The target is an ABC transporter domain-containing protein.

Target sequence: MADSHDSSVVVSEALRADDLGKRVPLPSGELTILDGVGFTIAKGEAVAIVGASGSGKSTLLSLLAGLDVPSQGRVLLDGAALSALDEDGRARVRGEKVGFVFQSFQLLPSLTALENVMLPLELRGDDDAEGPARAILSQVGLGERLGHYPRQLSGGEQQRVALARAFVTRPAVLFADEPTGNLDTTTGQAIVELLFKLNRDAGTTLVLVTHDERLAARCGRILRLDGGRLVKA

Starting nanobody, numbered sequentially along the chain: QVQLVESGGGLVQPGGSLRLSCVASGFTSTASMDNWFRQAPGKEREFVAGVIEKLGKTYYADSVKGRFTVSRDDAKNTVYLQMNSLKPEDTGVYYCKRDDFDYIIELWGQGTQVTVSS

A model of the two together, with the target as the first chain:
């Protein structure tokens, strides 16, 4: 057993961006979307990334989550250097370490609530996906709706299923992209409270991407993105 | 750049069989669900069958259980729908759809017509 490792370095960071950049080709030349973005996020921290439309925050989220590859720099996600991996490797890291909550829920319409939540565990190869999926669906208030399809659920209920799916694998990092954008104010507030409760209870690192300043203020730290660069980290 | 192309539709008598194919180009098949949907004249598009390739799990609408079989050939990046004991109510345009679990992208094919005449 290798017990001599300095765990304080590895254990303290959930996410690190080193000199992160992204450029895309256009007919008129090359567009820089992100330029020299650097930061760290500690384990258990809740951090908001805010910016206007076109600031690069969606691109940044994609790079941090391993959905896209940077043009320069690198991302370490729970110690895994994502840019050193091919797509299969990044998919494996996402499946083991990352949870997602999207504005549009992204539930598979042909699967029940239970089946949607079981899926990440099944893809990971877990022997028992149903037990944990039932438990977390009950925890989010959907114990009586396990057999319902997305079309039979309200928007708030669908987002509760999405939260359950995101947390069921006990991810190292949860990304939430405009999680209340399709919800009315009252329902949205309930979803925000549930998100932060699950985050606190699990000790999961939360990265919240939003343009909503009031929602961002719920996080312990705000990173502002403007023109592809961080302003006042 | 990425597309799904259905084929194998046609006209068939009640009780007959057809096999639909859906070829995907530009995909890796690491984490996706491949589905068949159909749309009858004047009705909404409805789920028919699906397969999660990585798990080998299949799903069927109640109206087709026991008559239809969905399968995938990973080497050909192709999803099949074997339709047996066809009924007039199976008539419609059949679409394949791929849902990528790691991305929020959903992709639809152009559809292939199935007509069960009586």
């Amino acid at each position: 057993m290798a017990d001599s490792h300095d765990s304080s370095v590895v254990v303290s960071e959930a996410l690190r961006a080193d000199d992160l950049g992204k450029r895309v080709p256009l007919p008129s030349g090359e567009l820089t979307i992100l330029d020299g973005v650097g930061f760290t996020i500690a384990k258990g921290e809740a951090v908001a990334i805010v910016g206007a439309s076109g600031s690069g925050k969606s691109t940044l989220l994609s790079l941090l989550a391993g959905l896209d590859v940077p043009s320069q720099g690198r991302v370490l996600l729970d110690g895994a250097a994502l840019s050193a991996l091919d797509e299969d490797g990044r998919a494996r890291v996402r499946g083991e370490k990352v949870g997602f909550v999207f504005q549009s829920f992204q539930l598979l319409p042909s699967l029940t609530a239970l089946e949607n939540v079981m899926l990440p565990l099944e893809l990971r190869g877990d022997d028992d996906a149903e037990g944990p999926a039932r438990a977390i669906l009950s925890q989010v208030g959907l114990g009586e709706r396990l057999g319902h399809y997305p079309r039979q659920l309200s928007g708030g209920e669908q987002q509760r299923v999405a939260l359950a799916r995101a947390f069921v694998t006990r991810p190292a990092v949860l990304f939430a992209d405009e999680p209340t954008g399709n919800l009315d104010t009252t329902t949205g507030q309930a979803i925000v409270e549930l998100l932060f409760k699950l985050n606190r209870d699990a000790g999961t690192t939360l990265v919240l991407v939003t343009h909503d300043e009031r929602l961002a203020a719920r996080c312990g730290r705000i990173l502002r993105l403007d023109g592809g660069r961080l302003v006042k980290a | 750049q990425v597309q799904l192309v259905e084929s194998g539709g046609g006209l068939v008598q009640p009780g007959g069989s057809l096999r639909l194919s859906c070829v995907a180009s530009g995909f890796t098949s690491t984490a996706s669900m491949d589905n068949w949907f159909r749309q009858a004249p004047g009705k909404e598009r409805e789920f028919v069958a699906g397969v999660i390739e990585k798990l080998g799990k299949t799903y069927y609408a109640d109206s087709v259980k026991g008559r239809f079989t969905v399968s995938r050939d990973d080497a050909k990046n192709t999803v099949y729908l074997q339709m047996n004991s066809l009924k007039p109510e199976d008539t419609g345009v059949y679409y394949c759809k791929r849902d990528d679990f790691d991305y929020i992208i959903e992709l639809w094919g152009q559809g292939t017509q199935v007509t069960v005449s009586s």

All structures and effects on binding described here are computed predictions, not laboratory measurements.

## Step 1: K57R+E106Q

Judged against the starting design, K57R+E106Q has a firmer predicted hold on the target. In the binder's CDR2, Arg57 keeps the salt bridge that lysine makes with target Glu122. In CDR3, the now uncharged residue 106 just grazes the target's Gln106. Binder Asp102 trades its salt bridge with target Arg94 for a backbone hydrogen bond and packs against Ala91, while binder Tyr103 settles on target Glu87. Either mutation could be responsible, and both enter the template, the best design so far.

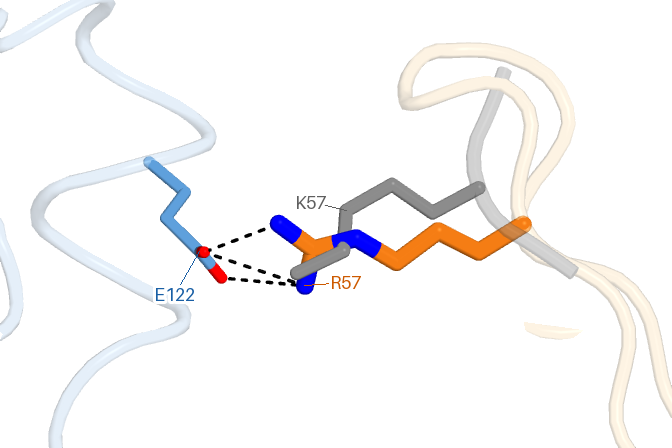
K57R beside target Glu122, with the old side chain gray, the new one orange and the target blue. Here and below, any dashes link polar atoms that lie close in one sampled model; the text counts only contacts that most of the models share.

## Step 2: K54F+Y103H

The model reports severely impaired binding for K54F+Y103H. Binder Phe54 lies against target Leu123, which lysine only skims, but neighboring binder Leu55 loses that contact. His103 stays on target Glu87 and adds a hydrogen bond. These contacts do not explain so large a drop. The template stands.

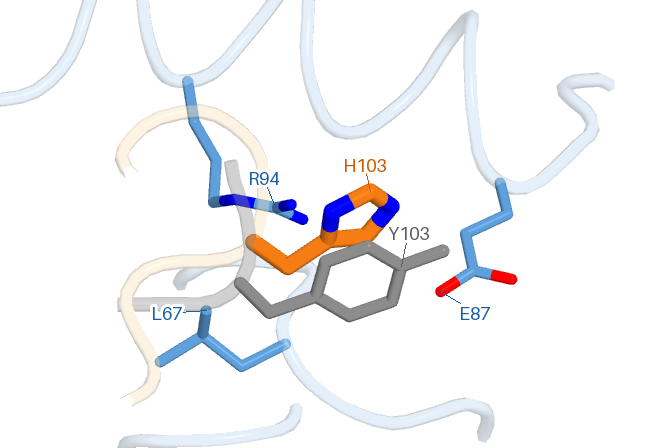
Y103H with target Leu67, Glu87 and Arg94.

## Step 3: M33L+Y103G

Relative to the template, M33L+Y103G makes a much poorer predicted binder. Binder residue 33 switches from target Leu111 to Leu108, and Gly103 has no side chain to rest on target Glu87. Despite new contacts elsewhere, binder Phe101 loses target Leu108, and Asp102 loses target Ala91 and Arg94. Glycine may loosen CDR3, though its effect is not isolated. Neither mutation is kept.

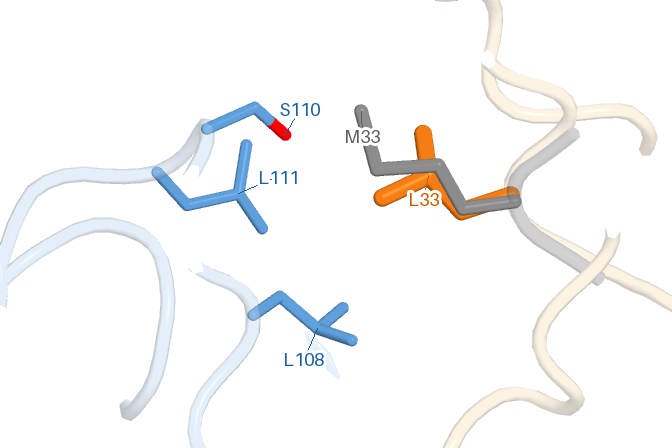
M33L with target Leu108, Ser110 and Leu111.

## Step 4: M33W+F101Y+I104Y

One would expect M33W+F101Y+I104Y to bind far more weakly than the template. The original residues all meet hydrophobic target side chains: Met33 on Leu111, Phe101 on Leu108, Leu119 and Leu123, and Ile104 on Leu67, Phe100 and Phe102. The variant cannot be placed reliably, so its contacts are unknown; three larger side chains may simply not fit. It is discarded.

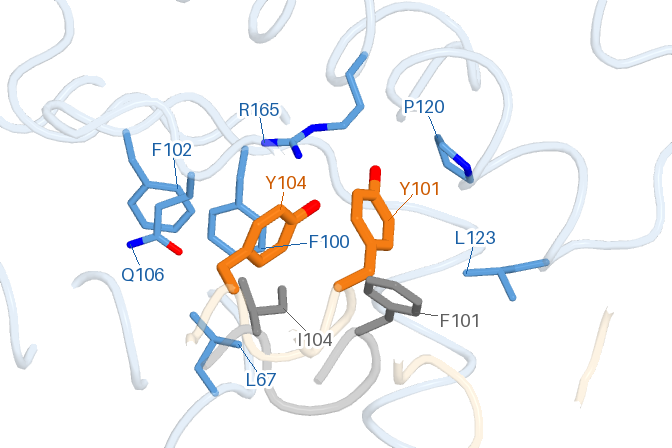
I104Y and F101Y with target residues including Leu67, Phe100, Phe102 and Leu123.

## Step 5: L55F+D99E+F101M

Prediction for L55F+D99E+F101M: probably a much worse binder. In the template, Leu55 rests on target Glu122 and Leu123, Asp99 on target Leu108, and Phe101 on the leucine patch. No trustworthy arrangement emerges for the variant, so disrupted packing there is only a guess. The template is unchanged.

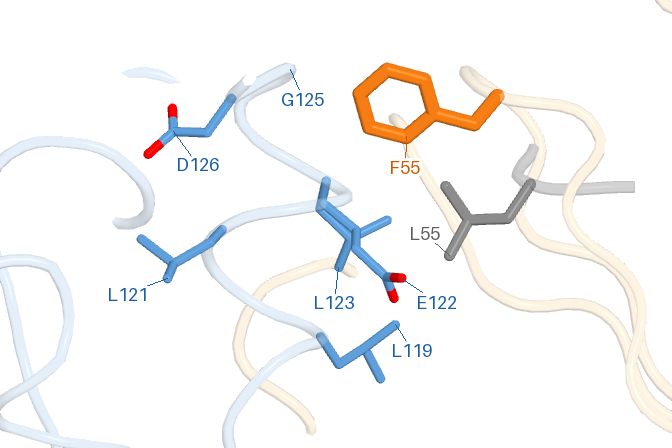
L55F with target residues including Leu119, Glu122 and Leu123.

## Step 6: R57K+F101Y

Against the template, the modelled hold of R57K+F101Y is far looser. Lys57 still pairs with target Glu122. Tyr101 keeps target Leu119 and Leu123 but loses Leu108, and binder residues 102 and 103 give up their gains from step 1. A polar hydroxyl plausibly sits badly among leucines, although the return to lysine may contribute. Both mutations are dropped.

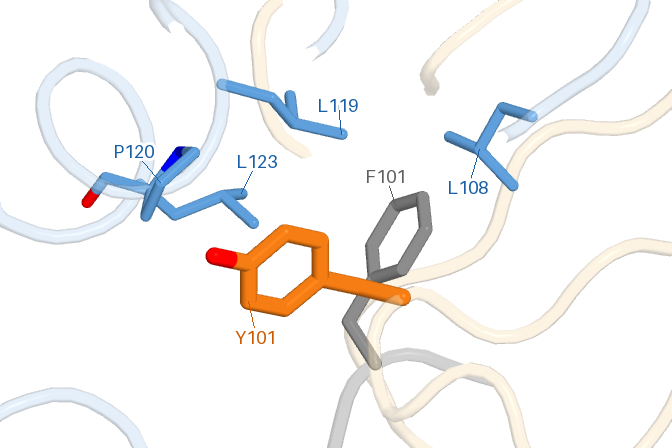
F101Y with target Leu108, Leu119, Pro120 and Leu123.

## Step 7: D102Y+Y103K

Model output for D102Y+Y103K shows essentially unaltered binding. Tyr102 retains target Ala91 and the backbone hydrogen bond to Arg94, reaches Gly95 and hydrogen-bonds to the backbone of Leu123. Lys103 stays against target Glu87, and binder framework Phe37 meets target Pro109. The extra contacts bring no net gain, so the template stays.

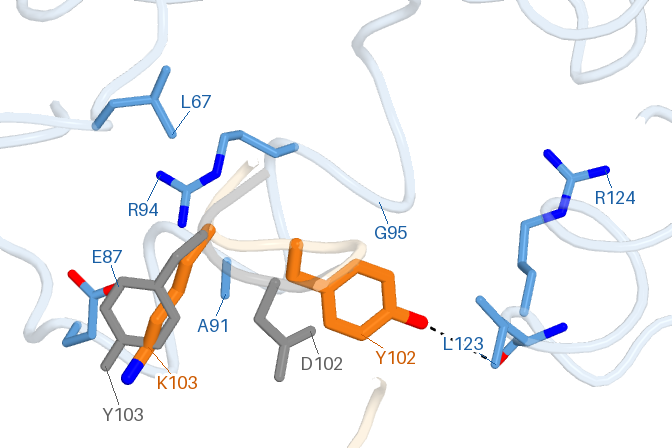
D102Y and Y103K with target residues including Glu87, Ala91, Arg94, Gly95 and Leu123.

## Step 8: R57N+F101V

R57N+F101V yields a much poorer binder than the template, by prediction. Short, neutral Asn57 cannot form the salt bridge to target Glu122, and Val101 reaches only Leu123 in the target's leucine patch. The binder shifts position, probably because two anchors weaken together. Neither mutation carries forward.

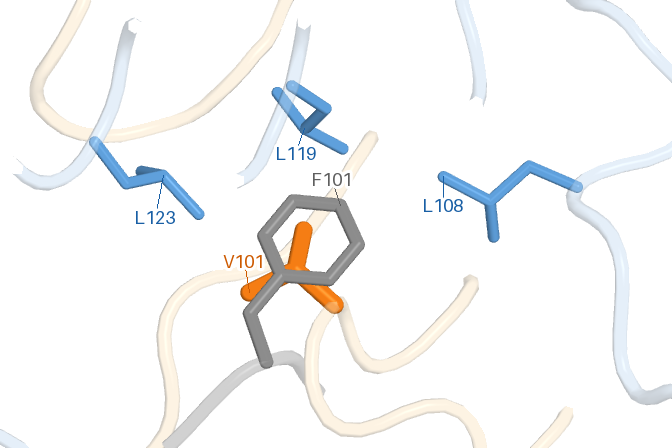
F101V with target Leu108, Leu119 and Leu123.

## Step 9: D102F+Y103H+Q106N

D102F+Y103H+Q106N is expected to bind more weakly than the template. Binder Phe102 keeps the backbone hydrogen bond but leaves target Ala91 to lie against Arg94, Gly95 and Leu123. His103 replaces packing on target Glu87 with a hydrogen bond, and Asn106 forms one with target Gln106. The new bonds may not repay the lost packing. The variant is set aside.

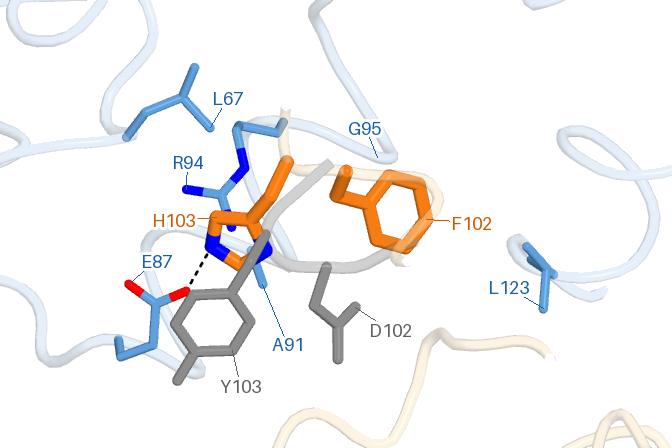
D102F and Y103H with target residues including Glu87, Ala91, Arg94 and Gly95.

## Step 10: A31I+D102E+Y103R

Prediction for A31I+D102E+Y103R: probably a better binder. In CDR1, Ile31 reaches target Leu123, where alanine makes no steady contact. Glu102 preserves aspartate's contacts with target Ala91 and Arg94, while Arg103 only brushes target Leu67, Glu87 and Arg94. Binder Phe37 gains target Pro109. Added hydrophobic packing is a plausible cause, but no mutation is tested alone. All three join the template.

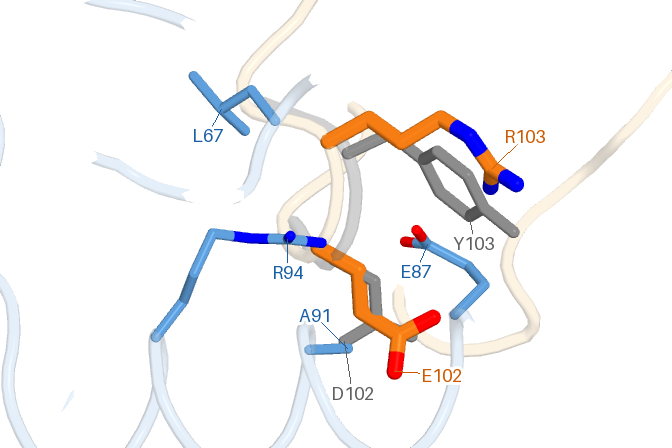
D102E and Y103R with target Leu67, Glu87, Ala91 and Arg94.

## Step 11: I52T+Y59V+I104V

Compared with the new template, I52T+Y59V+I104V has a far looser computed hold. Thr52 and Val59 lose close packing on target Leu119 and Leu111, respectively. Ile104 spans target Leu67, Phe100, Phe102 and Phe105, whereas valine meets only Phe102 and Gln106. The binder moves and its Phe101 leaves target Leu108, suggesting that the smaller side chains underfill the interface. None is kept.

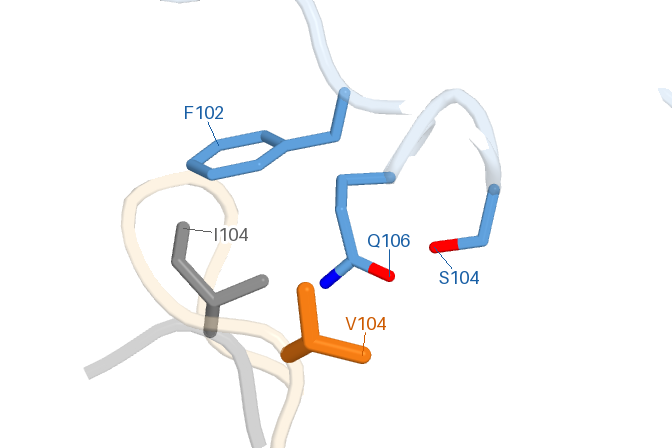
I104V with target Phe102, Ser104 and Gln106, the old binder overlaid on the new pose.

## Step 12: I52N+E102D+I104L

The model gives impaired binding for I52N+E102D+I104L. Polar Asn52 scarcely reaches target Leu119, while Asp102 keeps glutamate's contacts. Leu104 holds target Leu67 and Phe100 but loses Phe102 and Phe105, which suggests that branching matters even at equal size. The template remains.

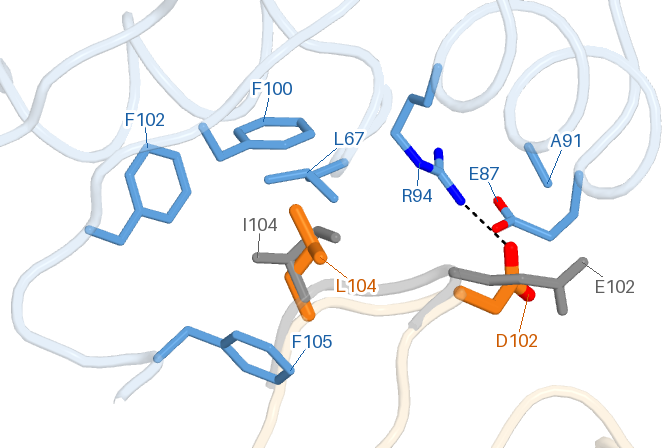
I104L and E102D with target residues including Leu67, Arg94, Phe100, Phe102 and Phe105.

## Step 13: S32V+Y59I

Relative to the template, S32V+Y59I makes a better predicted binder. Binder residue 32 has no steady target contact before or after, and Ile59 only skims target Ser110 and Leu111, giving up tyrosine's packing on the latter. Binder Ile52 loses target Leu119, and Glu102 comes near the like-charged target Asp88. The contacts do not account for the gain. Both mutations enter the template.

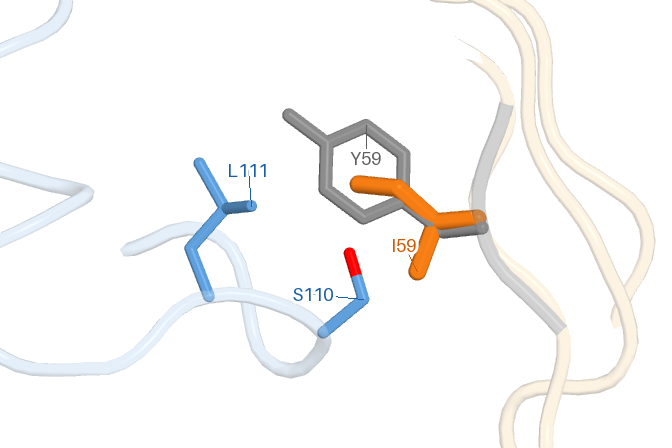
Y59I with target Ser110 and Leu111.

## Step 14: D99P+D100E

One would expect D99P+D100E to bind much more weakly than the template. Pro99 still rests on target Leu108, but Glu100 loses aspartate's faint contact with target Phe105. The binder repositions, taking its Phe37 off target Pro109 and its Phe101 off target Phe105. Proline's constrained backbone may reshape CDR3. The pair is dropped.

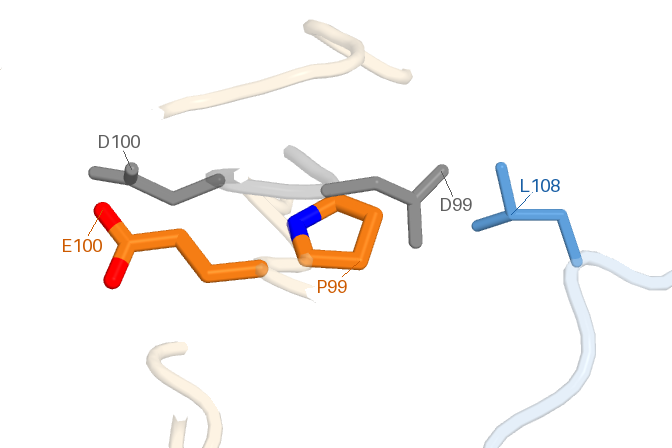
D99P and D100E with target Leu108.

## Step 15: I31N+I104L+Q106E

Prediction for I31N+I104L+Q106E: probably a worse binder. Asn31 hardly reaches target Leu123, and Leu104 again loses target Phe102 and Phe105. In the template, binder Gln106 now lies against target Phe105 and Gln106 and hydrogen-bonds to the latter's backbone; glutamate does none of this. Each loss could contribute, and the template stands.

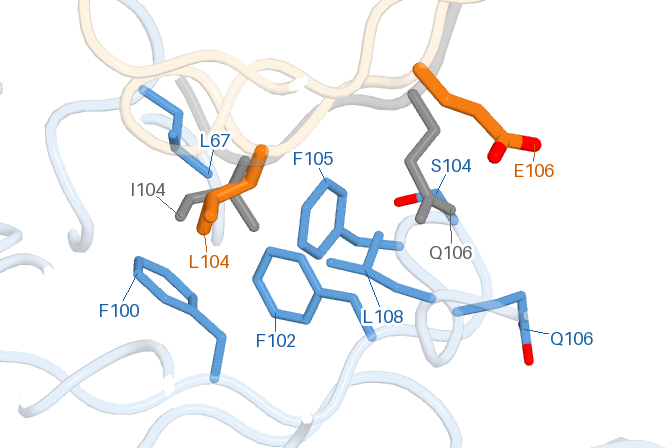
I104L and Q106E with target residues including Phe100, Phe102, Phe105 and Gln106.

## Step 16: E102D+R103Y+Q106E

Judged against the template, the predicted hold of E102D+R103Y+Q106E is far looser. Asp102 forms a salt bridge with target Arg94 but loses the backbone hydrogen bond and Ala91, and sits near the like-charged Glu87. Tyr103 lies on target Arg165. Glu106 forfeits glutamine's hydrogen bond, and binder residues 101, 104 and 106 all lose target Phe105, which probably outweighs the new bridge. These mutations are not kept.

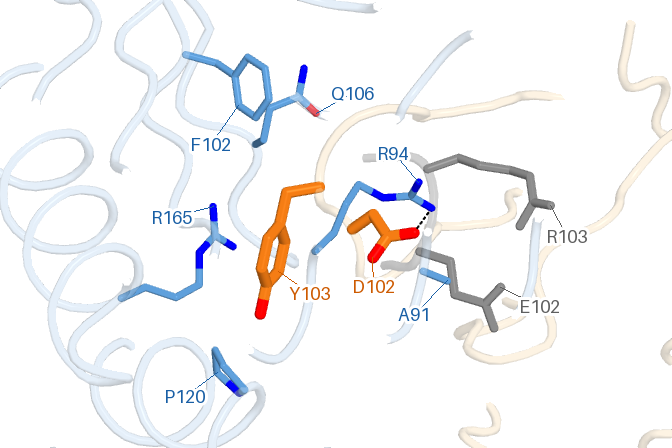
E102D and R103Y with target residues including Ala91, Arg94 and Arg165, the old binder overlaid on the new pose.

## Final design

The best design is the template from step 13, carrying A31I+S32V+K57R+Y59I+D102E+Y103R+E106Q. It is predicted to bind far better than the start, with a confidently modelled interface.

Final sequence: QVQLVESGGGLVQPGGSLRLSCVASGFTSTIVMDNWFRQAPGKEREFVAGVIEKLGRTIYADSVKGRFTVSRDDAKNTVYLQMNSLKPEDTGVYYCKRDDFERIIQLWGQGTQVTVSS

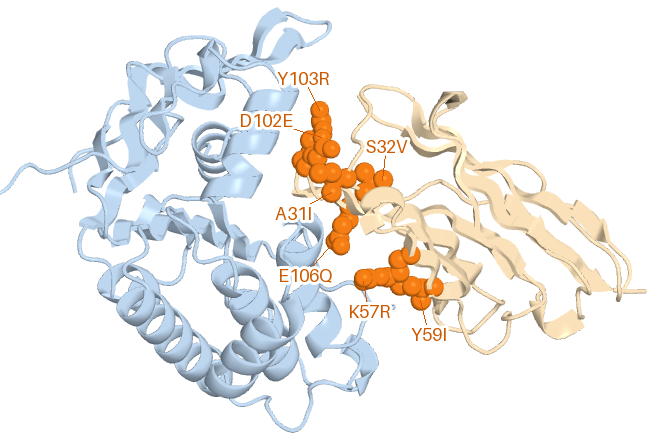
The final complex, target pale blue and binder pale orange, with side chains that differ from the start as orange spheres.

## What the target wants

The predictions favor closely fitted hydrophobic side chains on two target patches. Binder Phe101 covers target Phe105, Leu108, Leu119 and Leu123, with binder Ile31, Lys54 and Leu55 also on Leu123. Binder Ile104 fits target Leu67, Phe100, Phe102 and Phe105. Every variant replacing Phe101 or Ile104 fares worse, though always alongside other mutations. Binder Phe37, Phe47 and Asp99 add packing on target Pro109, Ser110 and Leu108, respectively.

Around this core, the predictions favor a positive side chain at binder position 57 for target Glu122, and glutamine at 106 for the backbone of target Gln106. Position 102 accepts varied side chains, with the best designs keeping target Ala91 and the backbone hydrogen bond to Arg94. Arg103, Val32 and Ile59 accompany gains without a clear contact explanation.

The predictions argue against combinations that resize or add polarity to the core residues, put glycine at 103 or proline at 99, or trade established packing for a new hydrogen bond or salt bridge.